Mutating a nanobody against a Hamiltosporidium protein

The target is a putative RNA-binding protein from Hamiltosporidium, possibly a single domain of it: MIFRAHISNLHKSCTQETLLKEFKGYSNILEIKVPKNKYGYNKGYAFIDFSSSVEYLRFIKENNGTFINGKPIKIRKSKNSPLNENMVIYKK

The starting nanobody, numbered sequentially like the target, is: EVQLVESGGGQVETGGSLRLSCQASGSTNGIYNMAWFRQRPGKEREFVATINLVTGTPTYGSSVKGRFTISRDNAKSTVYLQMNSLKPEDTAVYYCYALLFKGTSWGQGTQVTVSS

This is the structural model for those sequences.
Amino acid sequence: MIFRAHISNLHKSCTQETLLKEFKGYSNILEIKVPKNKYGYNKGYAFIDFSSSVEYLRFIKENNGTFINGKPIKIRKSKNSPLNENMVIYKK
Amino acid sequence: EVQLVESGGGQVETGGSLRLSCQASGSTNGIYNMAWFRQRPGKEREFVATINLVTGTPTYGSSVKGRFTISRDNAKSTVYLQMNSLKPEDTAVYYCYALLFKGTSWGQGTQVTVSS
């Protein structure tokens, strides 16, 4: 089962690499999606997919409000969490 | 860039076993995690298993827990999927997947067919 967290209030320079380096201590991240605008900057939010509910809940508790590139991020459970779906679709 | 090559697919009877391998090549230092997904006929791609490459900690999808085992050989940049107690519903194309610090990578897939 896949557990999706929503991260908001991201500095526009944050990338997948920025976030994975920040979160190197989490063992079960399957993907980070960082939607970008037409100028190549992120839209201020990202999704992080976990394969472990324990790691997912720990991630939210420990990292909400952490400063990344000078901004405090906000982390919440996604309301369209995989708990309401059998799988997350990963396209090539 | 990271290339992933799966092997070990084939045909097996219900109750049988197969072992899949996925070898990564290229800039393998850029790999954060590796995983297996599968796509059953007419279905969307679904999560099967993942393993943390540093700690060796595995996680499984509910449909395969207790029957499949993921493991790694970091010296060979390879992950394995041991599939036991196979059922016809396990028939699928199995894809190796890597989460990179910069992007993602998918293998081309290997067919597993479980006959009744």

Every structure and binding outcome here is a computer prediction, not a measurement.

1. Q: Could you check whether Y32F with F101W gives the target a stronger predicted partner than the starting design?

A: Yes, a stronger one, and it becomes the current lead. In CDR1, Tyr32 packs on target Leu20 and Ile29 and hydrogen-bonds to the backbone of Phe23 and Tyr26; Phe32, lacking the hydroxyl, rests on Leu20 and Lys24 instead. In CDR3, Trp101 keeps Phe101's packing on target Leu20 and Lys21 and also reaches Lys24, though a backbone hydrogen bond with Glu17 goes. Framework Phe37 gains target Ile2. Covering the leucine and the lysines' hydrocarbon stems may outweigh the lost bonds, but neither mutation can be credited alone.

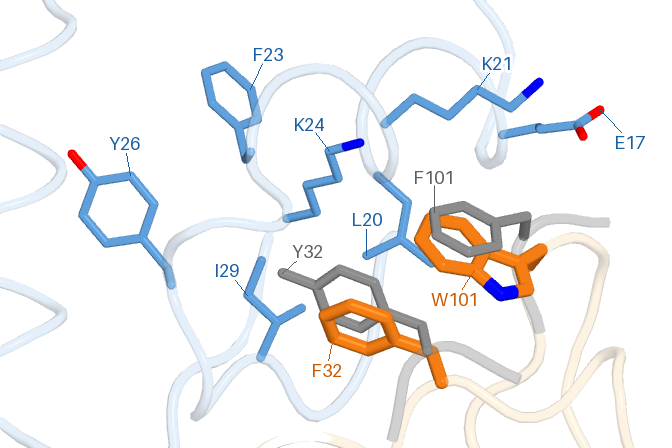
Y32F and F101W near target Leu20, Lys21 and Lys24, with old side chains gray, new ones orange and target residues blue. Throughout, dashed lines are the polar contacts of just the one model drawn; the description keeps to bonds found in a majority of the models.

2. Q: Is it correct to say that F32H with L99R outperforms the current lead in predicted binding?

A: Incorrect; it underperforms badly, with no reliable bound arrangement. In the lead, CDR3 Leu99 sits against target Ile29, Leu30 and Glu31, while Phe32 covers Leu20 and Lys24. A more polar ring and a charged arginine probably suit these largely greasy contacts poorly.

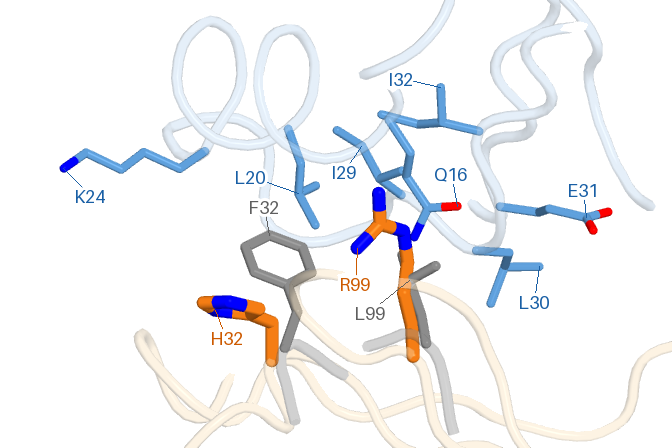
L99R and F32H laid onto the earlier design's pose, near target Leu20, Lys24, Ile29 and Leu30.

3. Q: Evaluate T28V, G30S and T57V together: better predicted binder, worse, or equivalent?

A: About equivalent, so the lead stands. Binder positions 28 and 30 in CDR1 make no lasting contact before or after. In CDR2, Thr57 only grazes target Ser27, and Val57 has no stable contact. These positions seem too peripheral for such modest changes to matter.

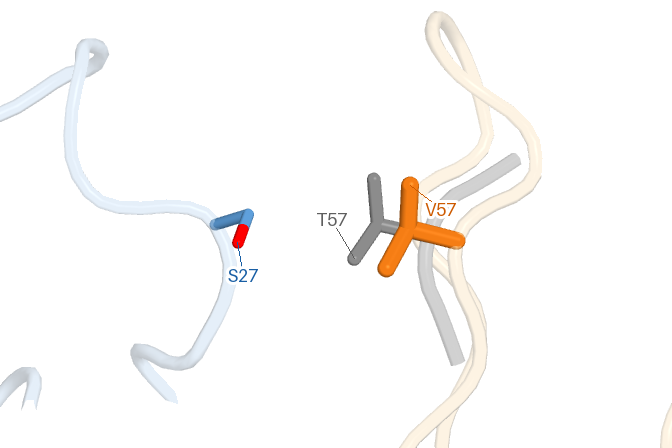
T57V beside target Ser27.

4. Q: Does N33E with G103N give the target a stronger predicted partner than the current lead?

A: No, a much weaker one, which the model cannot place with confidence. The lead's Asn33 in CDR1 hydrogen-bonds to the backbone of target Ser27 and Ile29, and the backbone of CDR3 Gly103 bonds to target Gln16. Glutamate is longer and lacks asparagine's hydrogen-bond donor, while replacing glycine may crowd or reshape the loop. Either could be responsible.

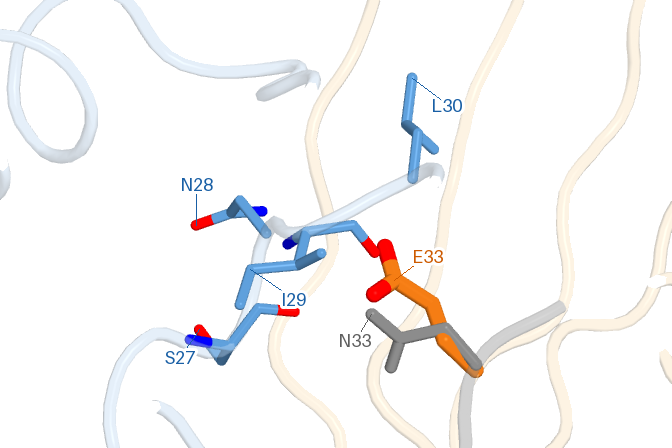
N33E laid onto the earlier design's pose, near target Ser27 and Ile29.

5. Q: Is it correct that the variant with T28V, L53M and K102R is predicted to outperform the current lead?

A: Correct, and all three mutations carry forward into the new lead. Binder positions 28 and 53 stay clear of the target. In CDR3, Arg102 packs on target Glu17 and forms a salt bridge with it, just as Lys102 does. Arginine's broad charged group may pair better with the carboxylate, but the unchanged contacts do not show where the gain arises.

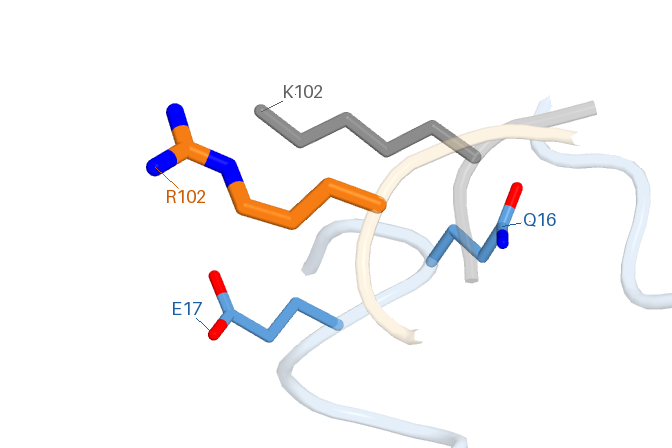
K102R beside target Gln16 and Glu17.

6. Q: How does F32Y with Y97L rate in predicted binding: better, worse, or equivalent?

A: Far worse, and no trustworthy complex emerges. In the lead, Phe32 lies on target Leu20 and Lys24, while CDR3 Tyr97 packs on target Leu30 and hydrogen-bonds to its backbone. Leucine has no hydroxyl to make that bond. Since the starting design docks with Tyr32, Y97L is the likelier cause.

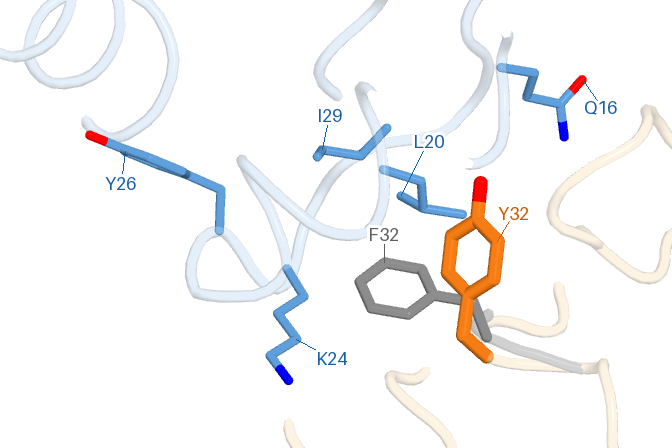
F32Y laid onto the earlier design's pose, near target Leu20, Lys24 and Tyr26.

7. Q: Could you check whether L99R with R102D makes a stronger predicted partner than the current lead?

A: No, a far weaker one, with no convincing placement on the target. The lead's Leu99 nestles among target Leu20, Ile29, Leu30 and Glu31, where arginine would probably bury a charge. R102D replaces the salt-bridge partner of target Glu17 with a like charge, which should repel it. Both candidates carrying L99R fare badly, though each has a second mutation.

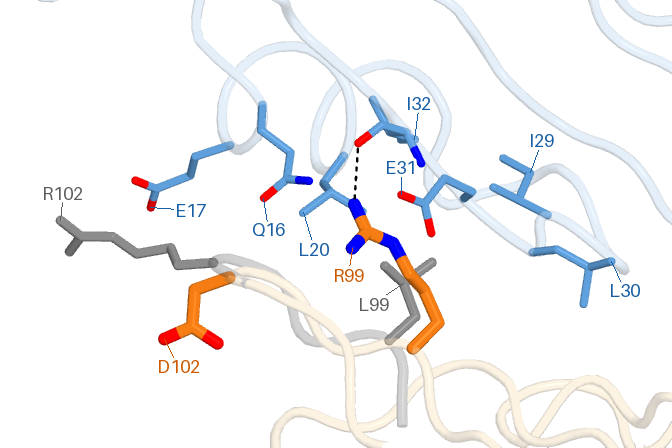
L99R and R102D near target Glu17, Leu20, Ile29 and Leu30.

8. Q: Would it be correct to say that F32Y with N52H outperforms the current lead in modelled binding?

A: Incorrect; it underperforms. Tyr32 keeps Phe32's contact with target Leu20 but not Lys24. In CDR2, His52 still packs on target Ser27 but lacks Asn52's hydrogen bond to its backbone. Binder Leu99 also loses target Leu20, and Trp101 loses Lys24, suggesting a looser fit along the helix. That Tyr32 still docks here adds to the suspicion of Y97L in candidate 6.

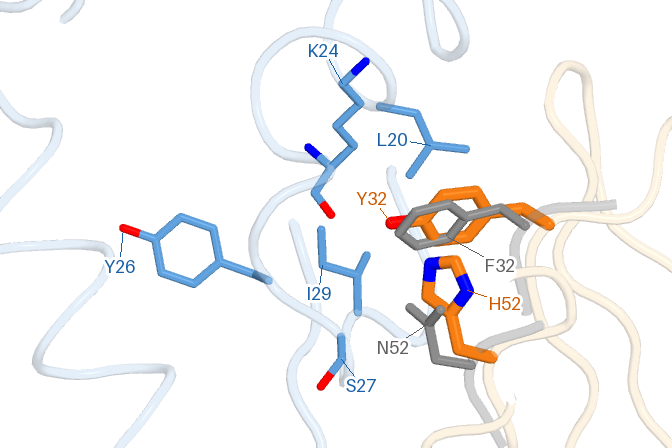
F32Y and N52H near target Leu20, Lys24 and Ser27.

9. Q: Evaluate N52T with W101T: is the predicted binding better, worse, or equivalent?

A: Much worse. Thr52 only brushes target Ser27, without Asn52's hydrogen bond. Thr101 makes a backbone hydrogen bond to target Gln16 but gives up tryptophan's packing on Leu20, Lys21 and Lys24, probably being too small to span them. Binder Thr104 gains target Glu31, yet Asn33 loses its bond to Ser27, Leu99 leaves Leu20, and Arg102 stops packing on Glu17.

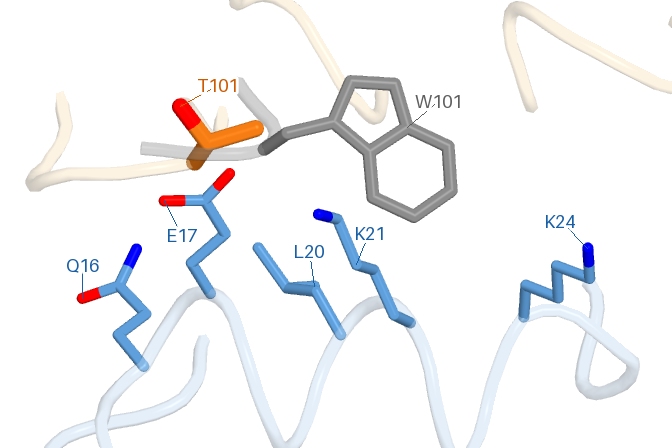
W101T near target Gln16, Leu20, Lys21 and Lys24.

10. Q: Is T50Q with G103F expected to give the target a stronger partner than the current lead?

A: No, a much weaker one, whose position on the target is uncertain. The lead's compact Thr50 in CDR2 packs on target Leu30, and Gly103 offers its backbone to target Gln16. Both replacements add bulk, so crowding is a plausible reason, as is losing glycine's flexibility.

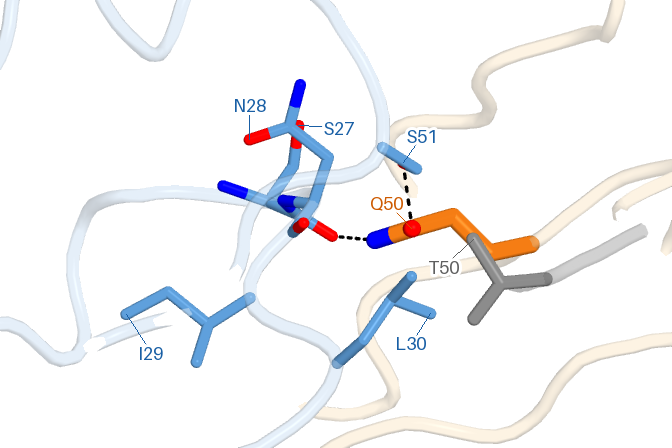
T50Q near target Asn28, Leu30 and Ser51.

11. Q: Is it correct that W101Q with T104H is predicted to outperform the current lead?

A: Incorrect; it falls far short. Gln101 bonds through its backbone to target Gln16 but loses the packing on Leu20, Lys21 and Lys24. In CDR3, His104 packs on and hydrogen-bonds to target Glu31, which Thr104 hardly reaches, and framework Arg45 bonds to the backbone of target Glu85. However, binder Asn33, Leu99 and Arg102 lose the same contacts as in candidate 9. That repetition suggests the large ring at 101 helps seat its neighbours, and that new polar contacts do not make up for it.

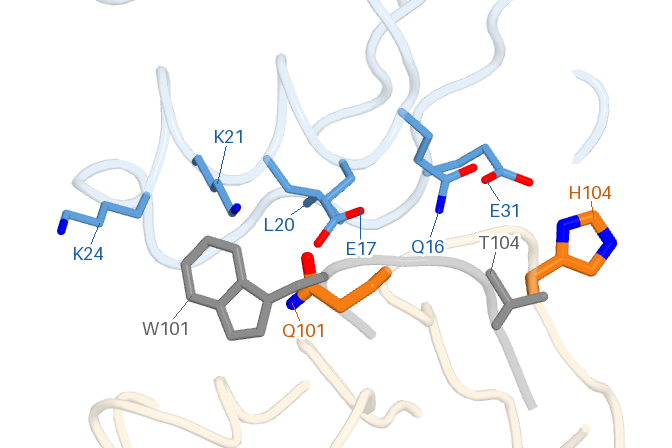
W101Q and T104H near target Leu20, Lys21, Lys24 and Glu31.

12. Q: Evaluate Y97K, L99A and L100M together: better predicted binder, worse, or equivalent?

A: Far worse, with no dependable docked structure. In the lead's CDR3, Tyr97 grips target Leu30, Leu99 fills the space by Leu20 and Ile29, and Leu100 bonds to Gln16 through its backbone. Methionine could keep that backbone bond, so the likelier problems are a flexible charge replacing the ring at 97 and a gap left by alanine at 99.

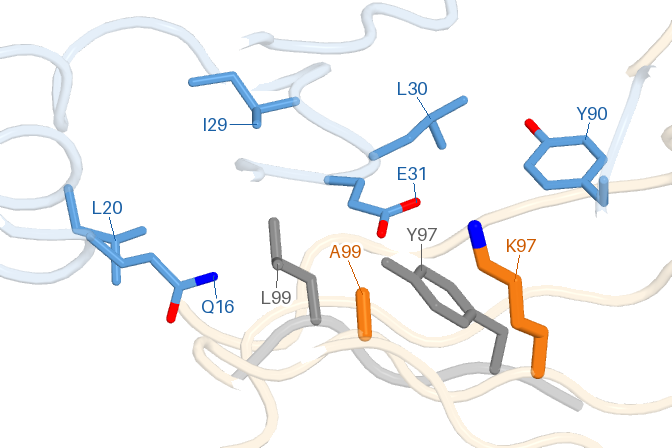
L99A and Y97K near target Leu20, Ile29, Leu30 and Glu31.

13. Q: Could you check whether F32W with N52Q gives a stronger predicted partner than the current lead?

A: No, a much weaker one. Trp32 keeps Phe32's packing on target Leu20 and Lys24 and extends to Ser27 and Ile29. Gln52, one carbon longer than asparagine, loses both the packing and the backbone hydrogen bond at target Ser27. Touching more residues need not mean fitting better: that loss, strain from the larger ring, or both may dominate.

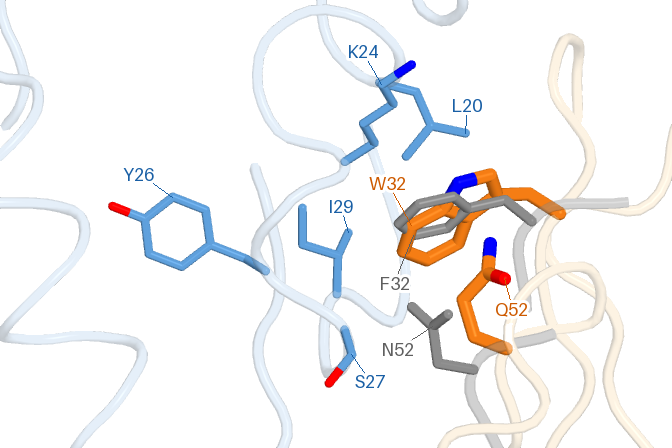
F32W and N52Q near target Leu20, Lys24, Ser27 and Ile29.

14. Q: Is it correct to say that V54D with T55S outperforms the current lead in predicted binding?

A: Correct, and this candidate takes over as the lead. Neither CDR2 position holds a stable contact with the target, before or after, so the contacts do not explain the gain. More polar residues might suit an exposed loop, but that is conjecture.

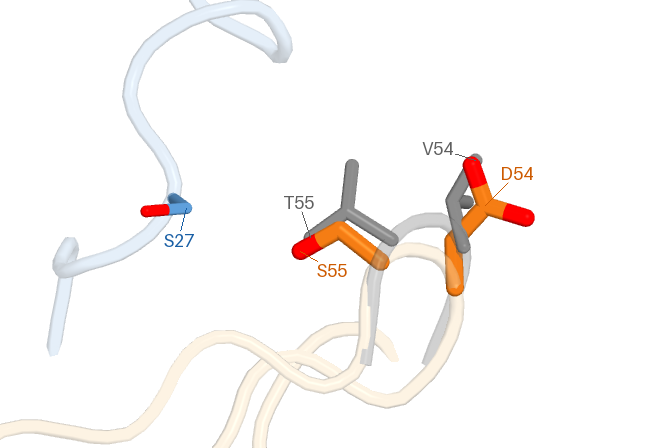
V54D and T55S, with target Ser27.

15. Q: How do A35L, T50Y and Y97H together rate in predicted binding: better, worse, or equivalent?

A: Much worse. Leu35 in CDR1 packs on target Leu30, which Ala35 only skims, and Tyr50 adds target Asn28 to Thr50's contact with Leu30. Binder Thr59 and Thr104 gain target Asn28 and Glu31, respectively. But His97 scarcely reaches Leu30 and lacks Tyr97's bond to its backbone, while binder Asn33 and Asn52 lose contacts with target Ser27. The added bulk may displace the target as the shorter ring at 97 loosens its hold.

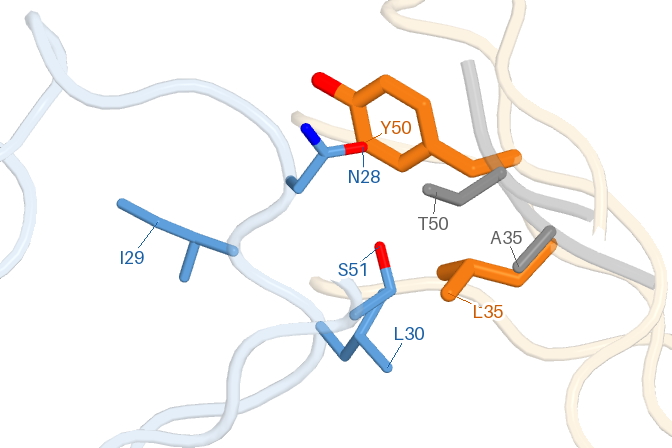
T50Y and A35L near target Asn28 and Leu30.

16. Q: Does N52R with G103T give the target a stronger predicted partner than the current lead?

A: No, a far weaker one, for which the model settles on no clear arrangement. In this lead, Asn52 simply packs on target Ser27, and the Gly103 backbone bonds to target Gln16. Arginine may be too long for the first spot, and branched threonine too restrictive for the second.

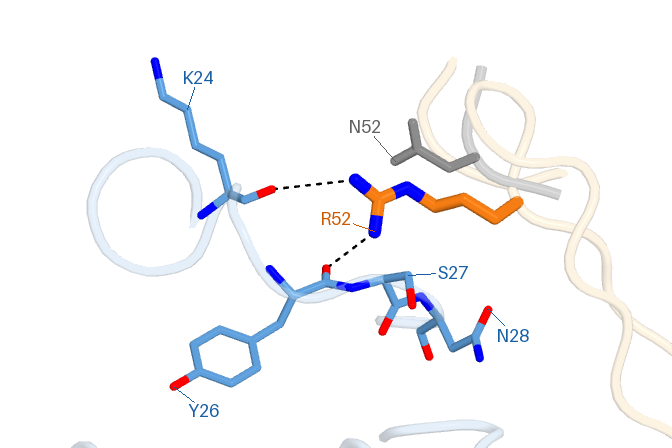
N52R near target Tyr26, Ser27 and Asn28.

The best design overall is candidate 14, predicted to bind far better than the start. It carries T28V, Y32F, L53M, V54D, T55S, F101W and K102R, and its interface is modelled with confidence: EVQLVESGGGQVETGGSLRLSCQASGSVNGIFNMAWFRQRPGKEREFVATINMDSGTPTYGSSVKGRFTISRDNAKSTVYLQMNSLKPEDTAVYYCYALLWRGTSWGQGTQVTVSS

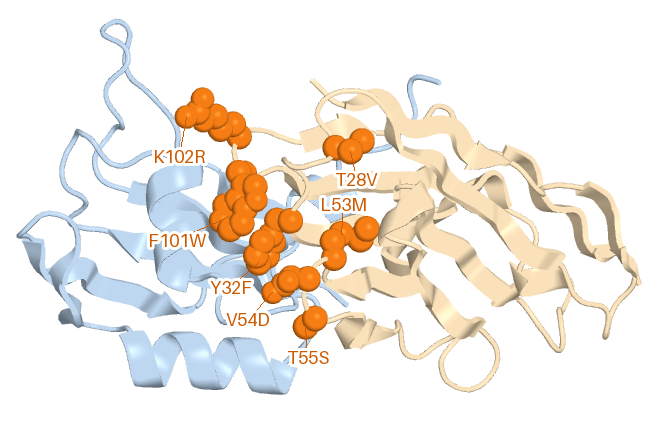
The final complex, with the target pale blue, the binder pale orange and side chains that differ from the start as orange spheres.

Against this target, the predictions favor aromatic cover over Leu20, Lys21 and Lys24, supplied by binder Phe32 and Trp101, and a positive residue at binder 102, arginine in the best design, facing target Glu17. Around target Ile29 and Leu30, they favor hydrophobic Leu99, compact Thr50 and a Tyr97 that reaches the Leu30 backbone. Binder Asn33 and Asn52 suit the loop around target Ser27, and Gly103 suits the backbone approach to target Gln16. Framework Phe37, Phe47 and Trp106, never varied here, add packing on target Ile2, Leu30, Ser51 and Leu83.

The predictions disfavor charge at binder 97 or 99, acidic residues at 33 or 102, small or polar replacements for Trp101, extra bulk at 50, and replacing Asn52 or Gly103. Every candidate combines mutations, so these preferences are inferences. The freest positions appear to be those off the interface, such as binder 28 and 53 to 55.